Designing a minibinder against RecX

How does a small protein grip a surface where lysines and arginines lie among amides, tyrosines and a few greasy side chains? Burying nonpolar groups pays, but every polar group covered along the way gives up water and needs a partner. That is the problem on this largely helical face of the bacterial regulatory protein RecX. Nothing here is measured: structures and outcomes alike are computed predictions.

Our target is: MTFRKKKKVRIPDDPEEAYRKALKTAMNIVGYKDNTEFTLREKLSERGYSGETVDAVAEFMKSKGYVDDSRMLVRTARSLALGKLYGKARIKNELAMKHFDREVLAALDWDCEELSDIDFAMICGKLLEKRGGVRDEKTYAFLRRYGHTPSDIRAAYAAYEADETEDTDEENRKG

Our 80-residue starting binder is: MKSIIEELIEKGEELIKENKGKIPPAKKYKSENYEAYFRAFPLPEEPVEVEVDDDYEGNIGIFFKDKDGNIVAVVIMKKK

Modelled complex:
């Protein structure tokens, strides 16, 4: 198993200088994209910073909101729903494979302000439409693998069939 | 004629105004002349200082700081 290595940095012997350099490294890391506390700590350790320095930097970054695992969880959950068209069950499994604290994972609330506008029946419907709208066992299994519930799948099929009926009715009226 | 650094400072100031009190996803901006990453943080204070570090993790770092020294935004420009 090969890990992607990060370039080691020269770390000052003076602890205060090492801390200030590590803080610059941390701001660089979060400047590119959101990070969890775990990914930040991992990247700092890969650069060679001591455990004491990593601890101090991580706590500072959390205190300022530069790292926020709850925010990262919500943004990741939203991205998986809207970008990957995953249902809730698949999203929770994907999040569990990331290094969030158990308490953060348990606090995921689909009714929070940032997530409450997500309509999973509609997401399932988009996925069904991309699959051709076929009502068969293979398509059902595919939607289940994406984490959609039987209820949302039934709603997706019902909506798809209603749209076909509506399109047919519109075509007949024009004719 | 504005330098690339001056242009990035102006874009950073715009980012701060657009995202006051909110943390946007980090934004990548690539043009013919540079590639840069912009990030604002949810601090309530207006920036009063801009620090440029031309040896920032092998890149150029532009730090927008409030009166207390907190970083309210960062721009990372890739060196060519």
């Amino acid at each position: 198993m090969t890990f992607r290595k990060k370039k080691k940095v020269r770390i000052p012997d003076d602890p205060e200088e090492a801390y200030r350099k590590a803080l610059k490294t941390a701001m660089n890391i979060v400047g590119y994209k959101d990070n969890t506390e775990f990914t930040l700590r991992e990247k700092l350790s890969e650069r060679g910073y001591s455990g004491e320095t990593v601890d101090a930097v991580a706590e500072f970054m959390k205190s300022k909101g530069y790292v926020d695992d709850s925010r990262m969880l919500v943004r990741t959950a939203r991205s998986l729903a809207l970008g990957k068209l995953y249902g809730k069950a698949r999203i929770k499994n994907e999040l569990a494979m990331k290094h969030f604290d158990r308490e953060v994972l348990a606090a995921l609330d689909w009714d929070c302000e940032e997530l409450s506008d997500i309509d999973f029946a509609m997401i399932c419907g988009k996925l069904l439409e991309k699959r051709g709208g076929v009502r068969d066992e293979k398509t059902y299994a595919f939607l289940r693998r994406y984490g959609h519930t039987p209820s949302d799948i039934r709603a997706a099929y019902a909506a798809y069939e209603a749209d076909e009926t509506e399109d047919t009715d519109e075509e007949n009226r024009k004719g | 004629m504005k330098s690339i650094i001056e242009e990035l400072i102006e874009k950073g100031e715009e980012l701060i105004k657009e995202n006051k009190g909110k943390i946007p996803p980090a934004k990548k901006y690539k043009s013919e002349n540079y590639e840069a990453y912009f990030r604002a943080f949810p601090l309530p204070e207006e920036p009063v200082e801009v620090e440029v570090d031309d040896d920032y993790e092998g890149n150029i770092g532009i730090f927008f700081k409030d009166k207390d020294g907190n970083i309210v935004a960062v721009v990372i420009m890739k060196k060519k």

Each candidate is made from the best design so far, the incumbent, and compared with it. Mutations are always in the binder.

We begin with methionine in place of Arg39, lysine in place of Ile71 and leucine in place of Val72. The complex is predicted to form far less readily. In the starting design, Arg39 reaches from a strand to pair with target Asp34 and hydrogen-bond to the backbone of target Val30, which methionine's side chain cannot do. The loop residue Ile71 lies against target Met27, an awkward neighbour for a charge, while Val72 has no steady partner. The candidate has no reliable pose, so these are only suspects, and we keep the start.

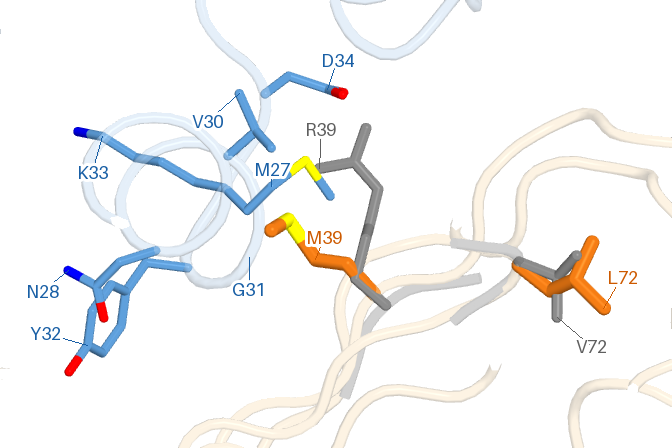
Methionine for Arg39 and leucine for Val72 are overlaid on the earlier pose near target Val30 and Asp34, with old side chains gray, new ones orange and target residues blue. Dashes in these pictures mark polar contacts in a single prediction; some don't hold up in repeat predictions, and the text doesn't count them.

Now take phenylalanine in place of Tyr56 and aspartate in place of Asn59. Relative to the incumbent, these strengthen the predicted association. The loop ring at 56 gives up hydrogen bonds to the target backbone but still rests on target Lys24 and Asn28, and adds Met27. On its strand, Asp59 keeps the hydrogen bond to target Tyr32 and gains one to Asn28, plausibly because a carboxylate is a strong acceptor. We cannot divide the credit, and both mutations go forward.

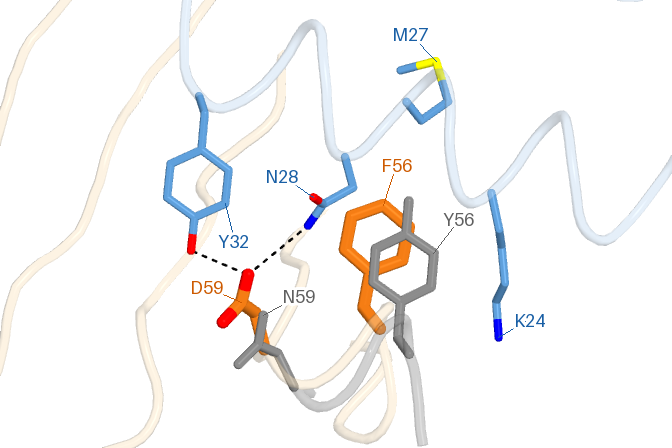
Phenylalanine for Tyr56 and aspartate for Asn59 appear with target Lys24, Met27, Asn28 and Tyr32.

With glutamine in place of Gly61 and valine in place of Ile76, the direction of predicted binding is upward. Glycine had no steady contact, whereas glutamine extends from the strand to hydrogen-bond with target Asn28 and the backbone of Lys24. The smaller Val76 still covers target Asn28, Gly31 and Tyr32, and the binder's Phe56 shifts toward target Lys21 and Thr25. Filling a vacancy with an amide is an appealing explanation, though untested alone. This is our new incumbent.

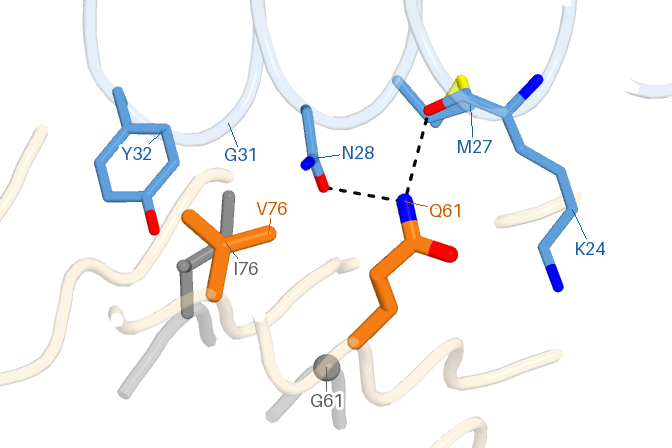
Glutamine for Gly61 and valine for Ile76 are drawn beside target Lys24, Asn28, Gly31 and Tyr32.

After tryptophan in place of Tyr37 and tyrosine in place of Gln61, predicted affinity stands far below the incumbent's. Tyr37 was leaning from its strand onto target Tyr32, and Gln61 was making its two hydrogen bonds. Larger rings may crowd these spots, but no dependable pose emerges to show it. We keep neither.

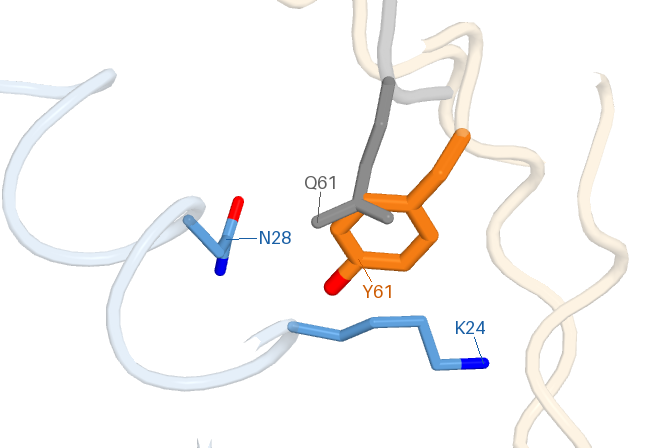
Tyrosine for Gln61 is shown with target Lys24 and Asn28.

Under glutamine in place of both Tyr37 and Asp53, the modelled interface becomes much weaker. Both glutamines still touch their partners, target Tyr32 and Lys24 respectively. But 37 is no longer aromatic, and the strand position 53 loses its salt bridge to that lysine. Touching, it seems, does not replace the right chemistry, and the incumbent stays.

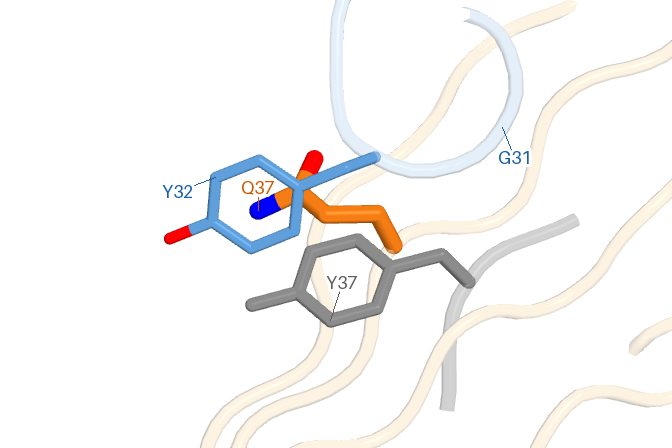
Glutamine for Tyr37 appears beside target Gly31 and Tyr32.

Next come glutamine in place of Asp53 and glutamate in place of both Gln61 and Phe63. Binding is likely much worse in the prediction, with no trustworthy pose. The acid that paired with target Lys24 is gone, position 61 can no longer donate a hydrogen bond, and a charge replaces the ring that lay on target Met27. Any could be costly, and we discard all three.

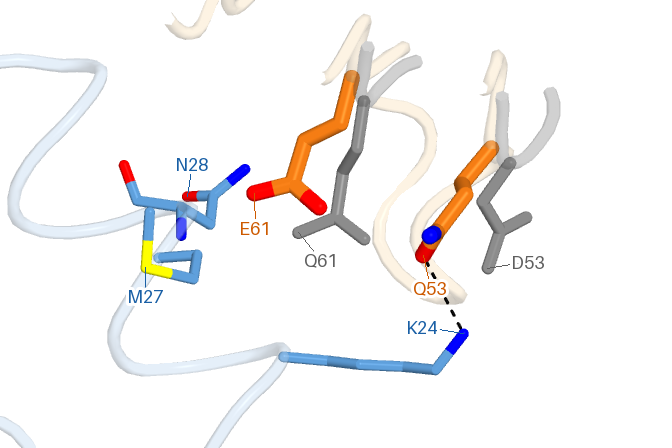
Glutamate for Gln61 and glutamine for Asp53 are drawn with target Lys24, Met27 and Asn28.

If the binder takes phenylalanine in place of Met77 and isoleucine in place of Lys78, the complex is predicted to form less readily. Both strand positions were hydrogen-bonding through their backbone to target Tyr32. Those bonds vanish, as does the one from the binder's Asp59, although Ile78 does touch the ring. Greasy contact apparently fails to repay the polar losses, so the incumbent holds.

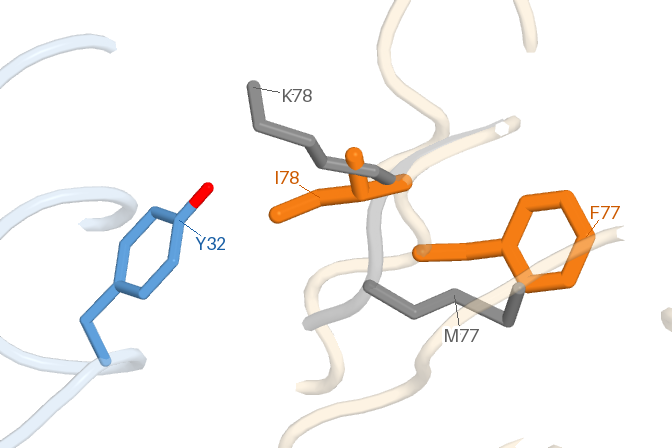
Isoleucine for Lys78 and phenylalanine for Met77 are shown with target Tyr32.

Consider glutamine in place of Ile23, lysine in place of Pro24 and phenylalanine in place of Tyr37. These leave the predicted association about where it was. In the loop, Gln23 gains a hydrogen bond to target Arg71, while position 24 loses its backbone bond to target Arg75, perhaps an even trade. Phe37 still meets target Tyr32, suggesting that the binder's hydroxyl is dispensable. Nothing is carried forward.

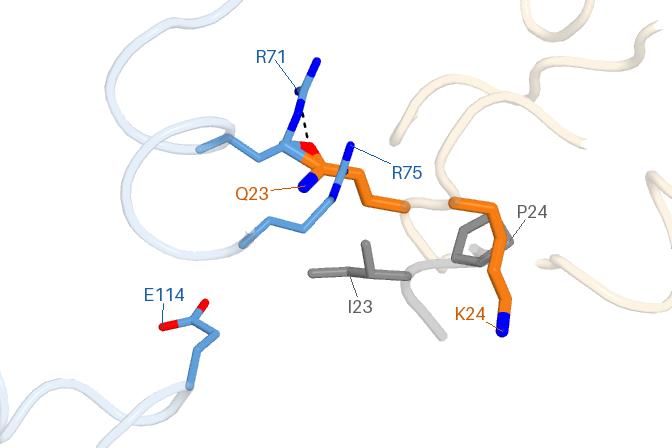
Glutamine for Ile23 and lysine for Pro24 appear near target Arg71, Arg75 and Glu114.

With phenylalanine in place of Tyr37, lysine in place of Arg39 and tyrosine in place of Phe56, predicted binding moves sharply downward. Yet Phe37 keeps its contact, Lys39 pairs with target Asp34, which the incumbent's arginine only grazes, and Tyr56 hydrogen-bonds to target Thr25. The binder's Glu57 does lose its salt bridge to target Lys21, but the contacts hardly explain so large a fall. We stay with the incumbent.

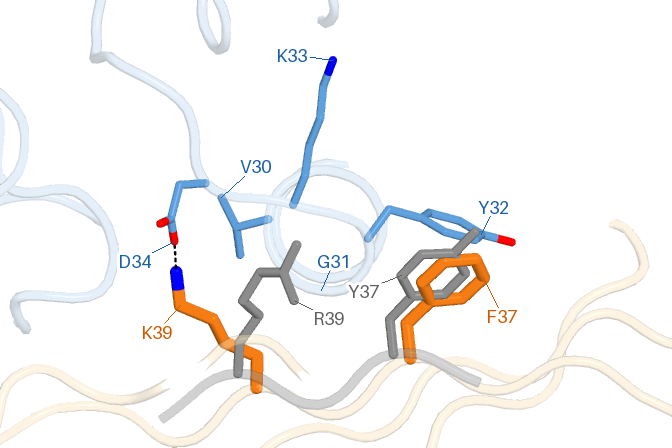
Lysine for Arg39 and phenylalanine for Tyr37 are drawn with target Tyr32, Lys33 and Asp34.

After phenylalanine in place of Tyr37 and tyrosine in place of both Arg39 and Phe56, computed affinity stands far below the incumbent's. Without a credible pose, we can say only that position 39 has lost its charge near target Asp34. Since Phe37 was tolerated in other company, suspicion falls on 39 and 56. This candidate is set aside.

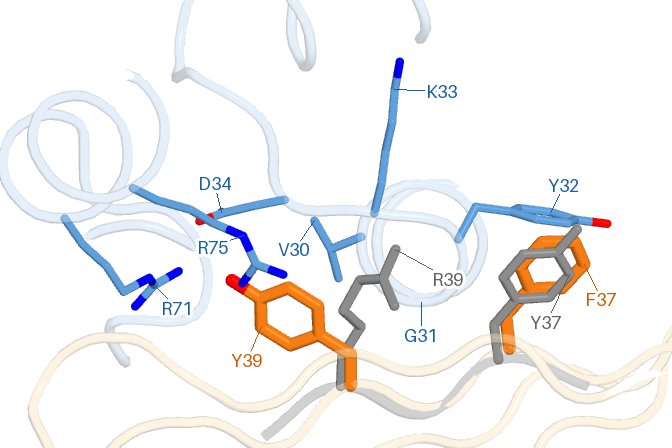
Tyrosine for Arg39 and phenylalanine for Tyr37 are shown near target Val30, Tyr32 and Asp34.

Under tyrosine in place of Asp53, glutamate in place of Phe56 and serine in place of Val76, the predicted interface becomes much weaker. Tyr53 touches target Lys24 without a salt bridge. Glu56 finds no steady partner despite the nearby lysines, where the ring had covered target Lys21, Lys24 and Thr25. Ser76 keeps target Tyr32 but lets go of Asn28 and Gly31. Lost packing and lost charge pairing probably add up, and we keep none of it.

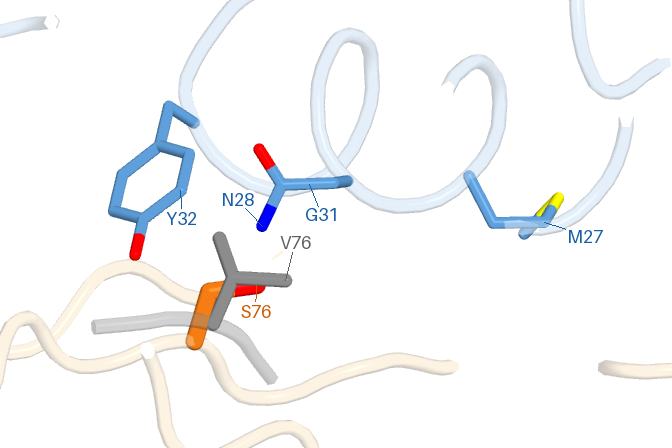
Serine for Val76 appears with target Asn28, Gly31 and Tyr32.

Now we have methionine in place of Phe41, isoleucine in place of Glu57 and alanine in place of Ile71. Predicted binding is likely much worse, and the binder has no settled placement. From their loops, Phe41 and Ile71 both covered target Met27 and Tyr66, while Glu57 paired with target Lys21. We may be thinning a hydrophobic patch and cutting a salt bridge at once. The incumbent remains.

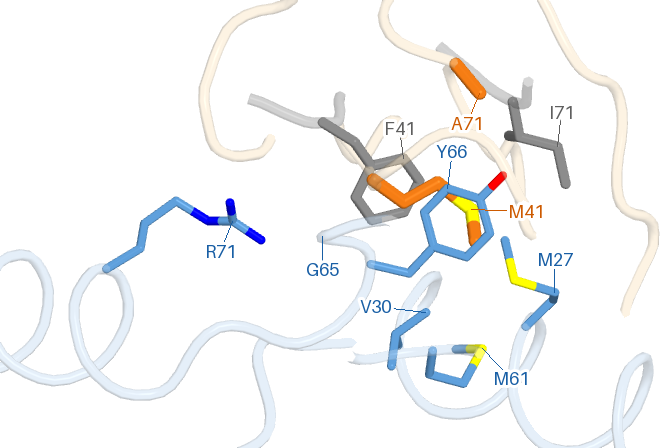
Methionine for Phe41 and alanine for Ile71 are overlaid on the earlier pose near target Met27, Val30 and Tyr66.

Given valine in place of Ile23, leucine in place of Pro24 and glutamate in place of Val76, the complex is expected to form far less readily. Ile23 only brushed target Arg75, to which Pro24 made a backbone bond. Other loop mutations there were tolerated, so I suspect the charge placed where Val76 lay against target Gly31. No reliable pose confirms this, and the candidate is dropped.

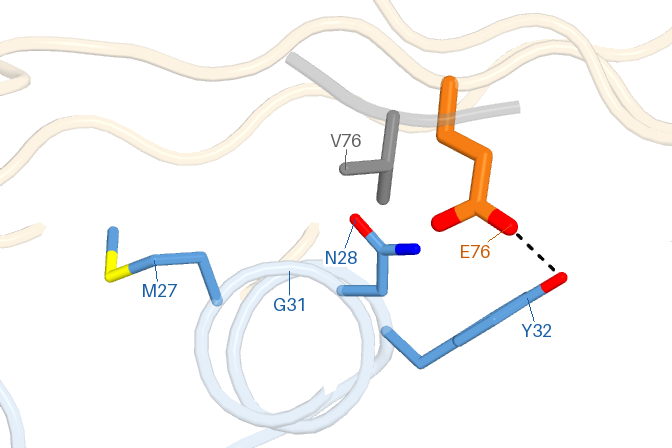
Glutamate for Val76 is drawn beside target Asn28, Gly31 and Tyr32.

Take phenylalanine in place of both Lys22 and Tyr29, with histidine in place of Tyr37. Relative to the incumbent, these strengthen the predicted association. Lys22 had no steady partner, but Phe22 rests on target Glu114, and its loop neighbour Ile23 settles onto target Val74 and Arg75. His37 keeps a ring against target Tyr32, while strand position 29 makes no steady contact either way. The wider footprint may explain the gain, though no mutation is isolated. All three go forward.

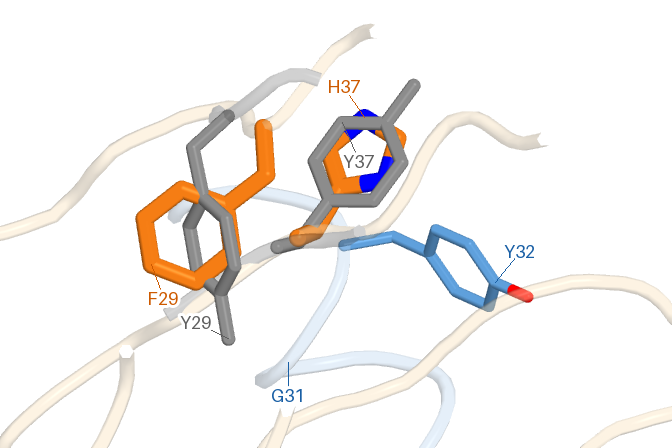
Histidine for Tyr37 and phenylalanine for Tyr29 are shown with target Gly31 and Tyr32.

With tyrosine in place of both Arg39 and Glu57, and valine in place of Gln61, predicted binding heads steeply downward. In this incumbent, Arg39 and Glu57 form salt bridges to target Asp34 and Lys21, and Gln61 bonds to target Asn28 and the Lys24 backbone. The replacements cannot reproduce that chemistry, which may be why no convincing pose appears. We keep the incumbent.

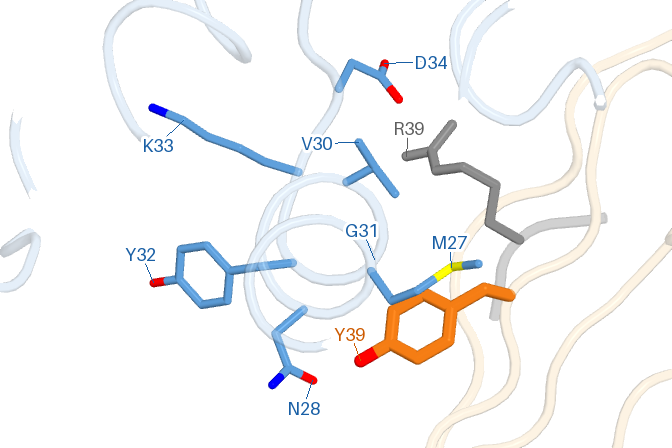
Tyrosine for Arg39 appears near target Val30, Gly31, Lys33 and Asp34.

After asparagine in place of Phe41 and tryptophan in place of Asp53, predicted affinity stands far below the incumbent's. The small, polar Asn41 retains target Tyr66 but loses Met27 and Val30. Trp53 lies on target Lys24 with no charge to offer, like the glutamine and tyrosine before it. Both losses plausibly matter, and neither mutation is kept.

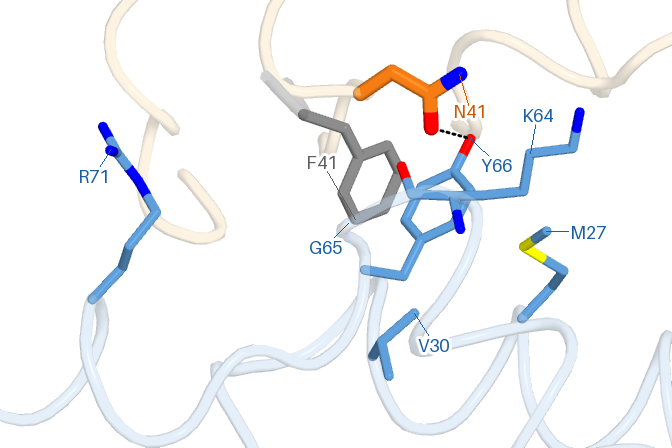
Asparagine for Phe41 is drawn with target Met27, Val30 and Tyr66.

The best design overall, then, carries Phe22, Phe29, His37, Phe56, Asp59, Gln61 and Val76. It is predicted to bind far better than the start, with a confidently modelled interface.

Its sequence is: MKSIIEELIEKGEELIKENKGFIPPAKKFKSENYEAHFRAFPLPEEPVEVEVDDDFEGDIQIFFKDKDGNIVAVVVMKKK

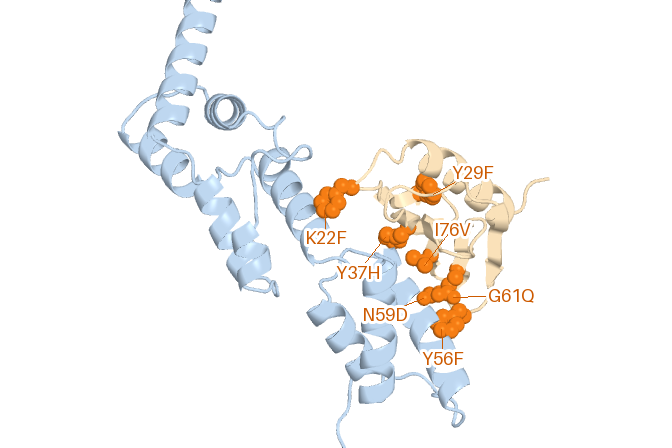
The whole final complex has the target in pale blue, the binder in pale orange and the side chains that differ from the start as orange spheres.

So what does RecX want? Remembering that these mutations always came in groups, the predictions favor substantial hydrophobic side chains at binder positions 41, 63 and 71, around target Met27, Val30 and Tyr66. They favor phenylalanine at 56 along target Lys21, Lys24 and Thr25, a compact nonpolar residue at 76 over target Gly31, and a single ring at 37 against target Tyr32. Nonpolar residues at 22 and 23 extend the contact toward target Val74, Arg75 and Glu114.

Among polar groups, the predictions favor the binder's Asp59 and Gln61 sharing target Asn28, with Asp59 and the backbone at 78 bonding to target Tyr32. They favor acids at 53 and 57, facing target Lys24 and Lys21, and arginine at 39, facing target Asp34. What they suggest avoiding is putting charges or small polar groups at the packing positions, and trading a salt bridge or hydrogen bond for bulk alone.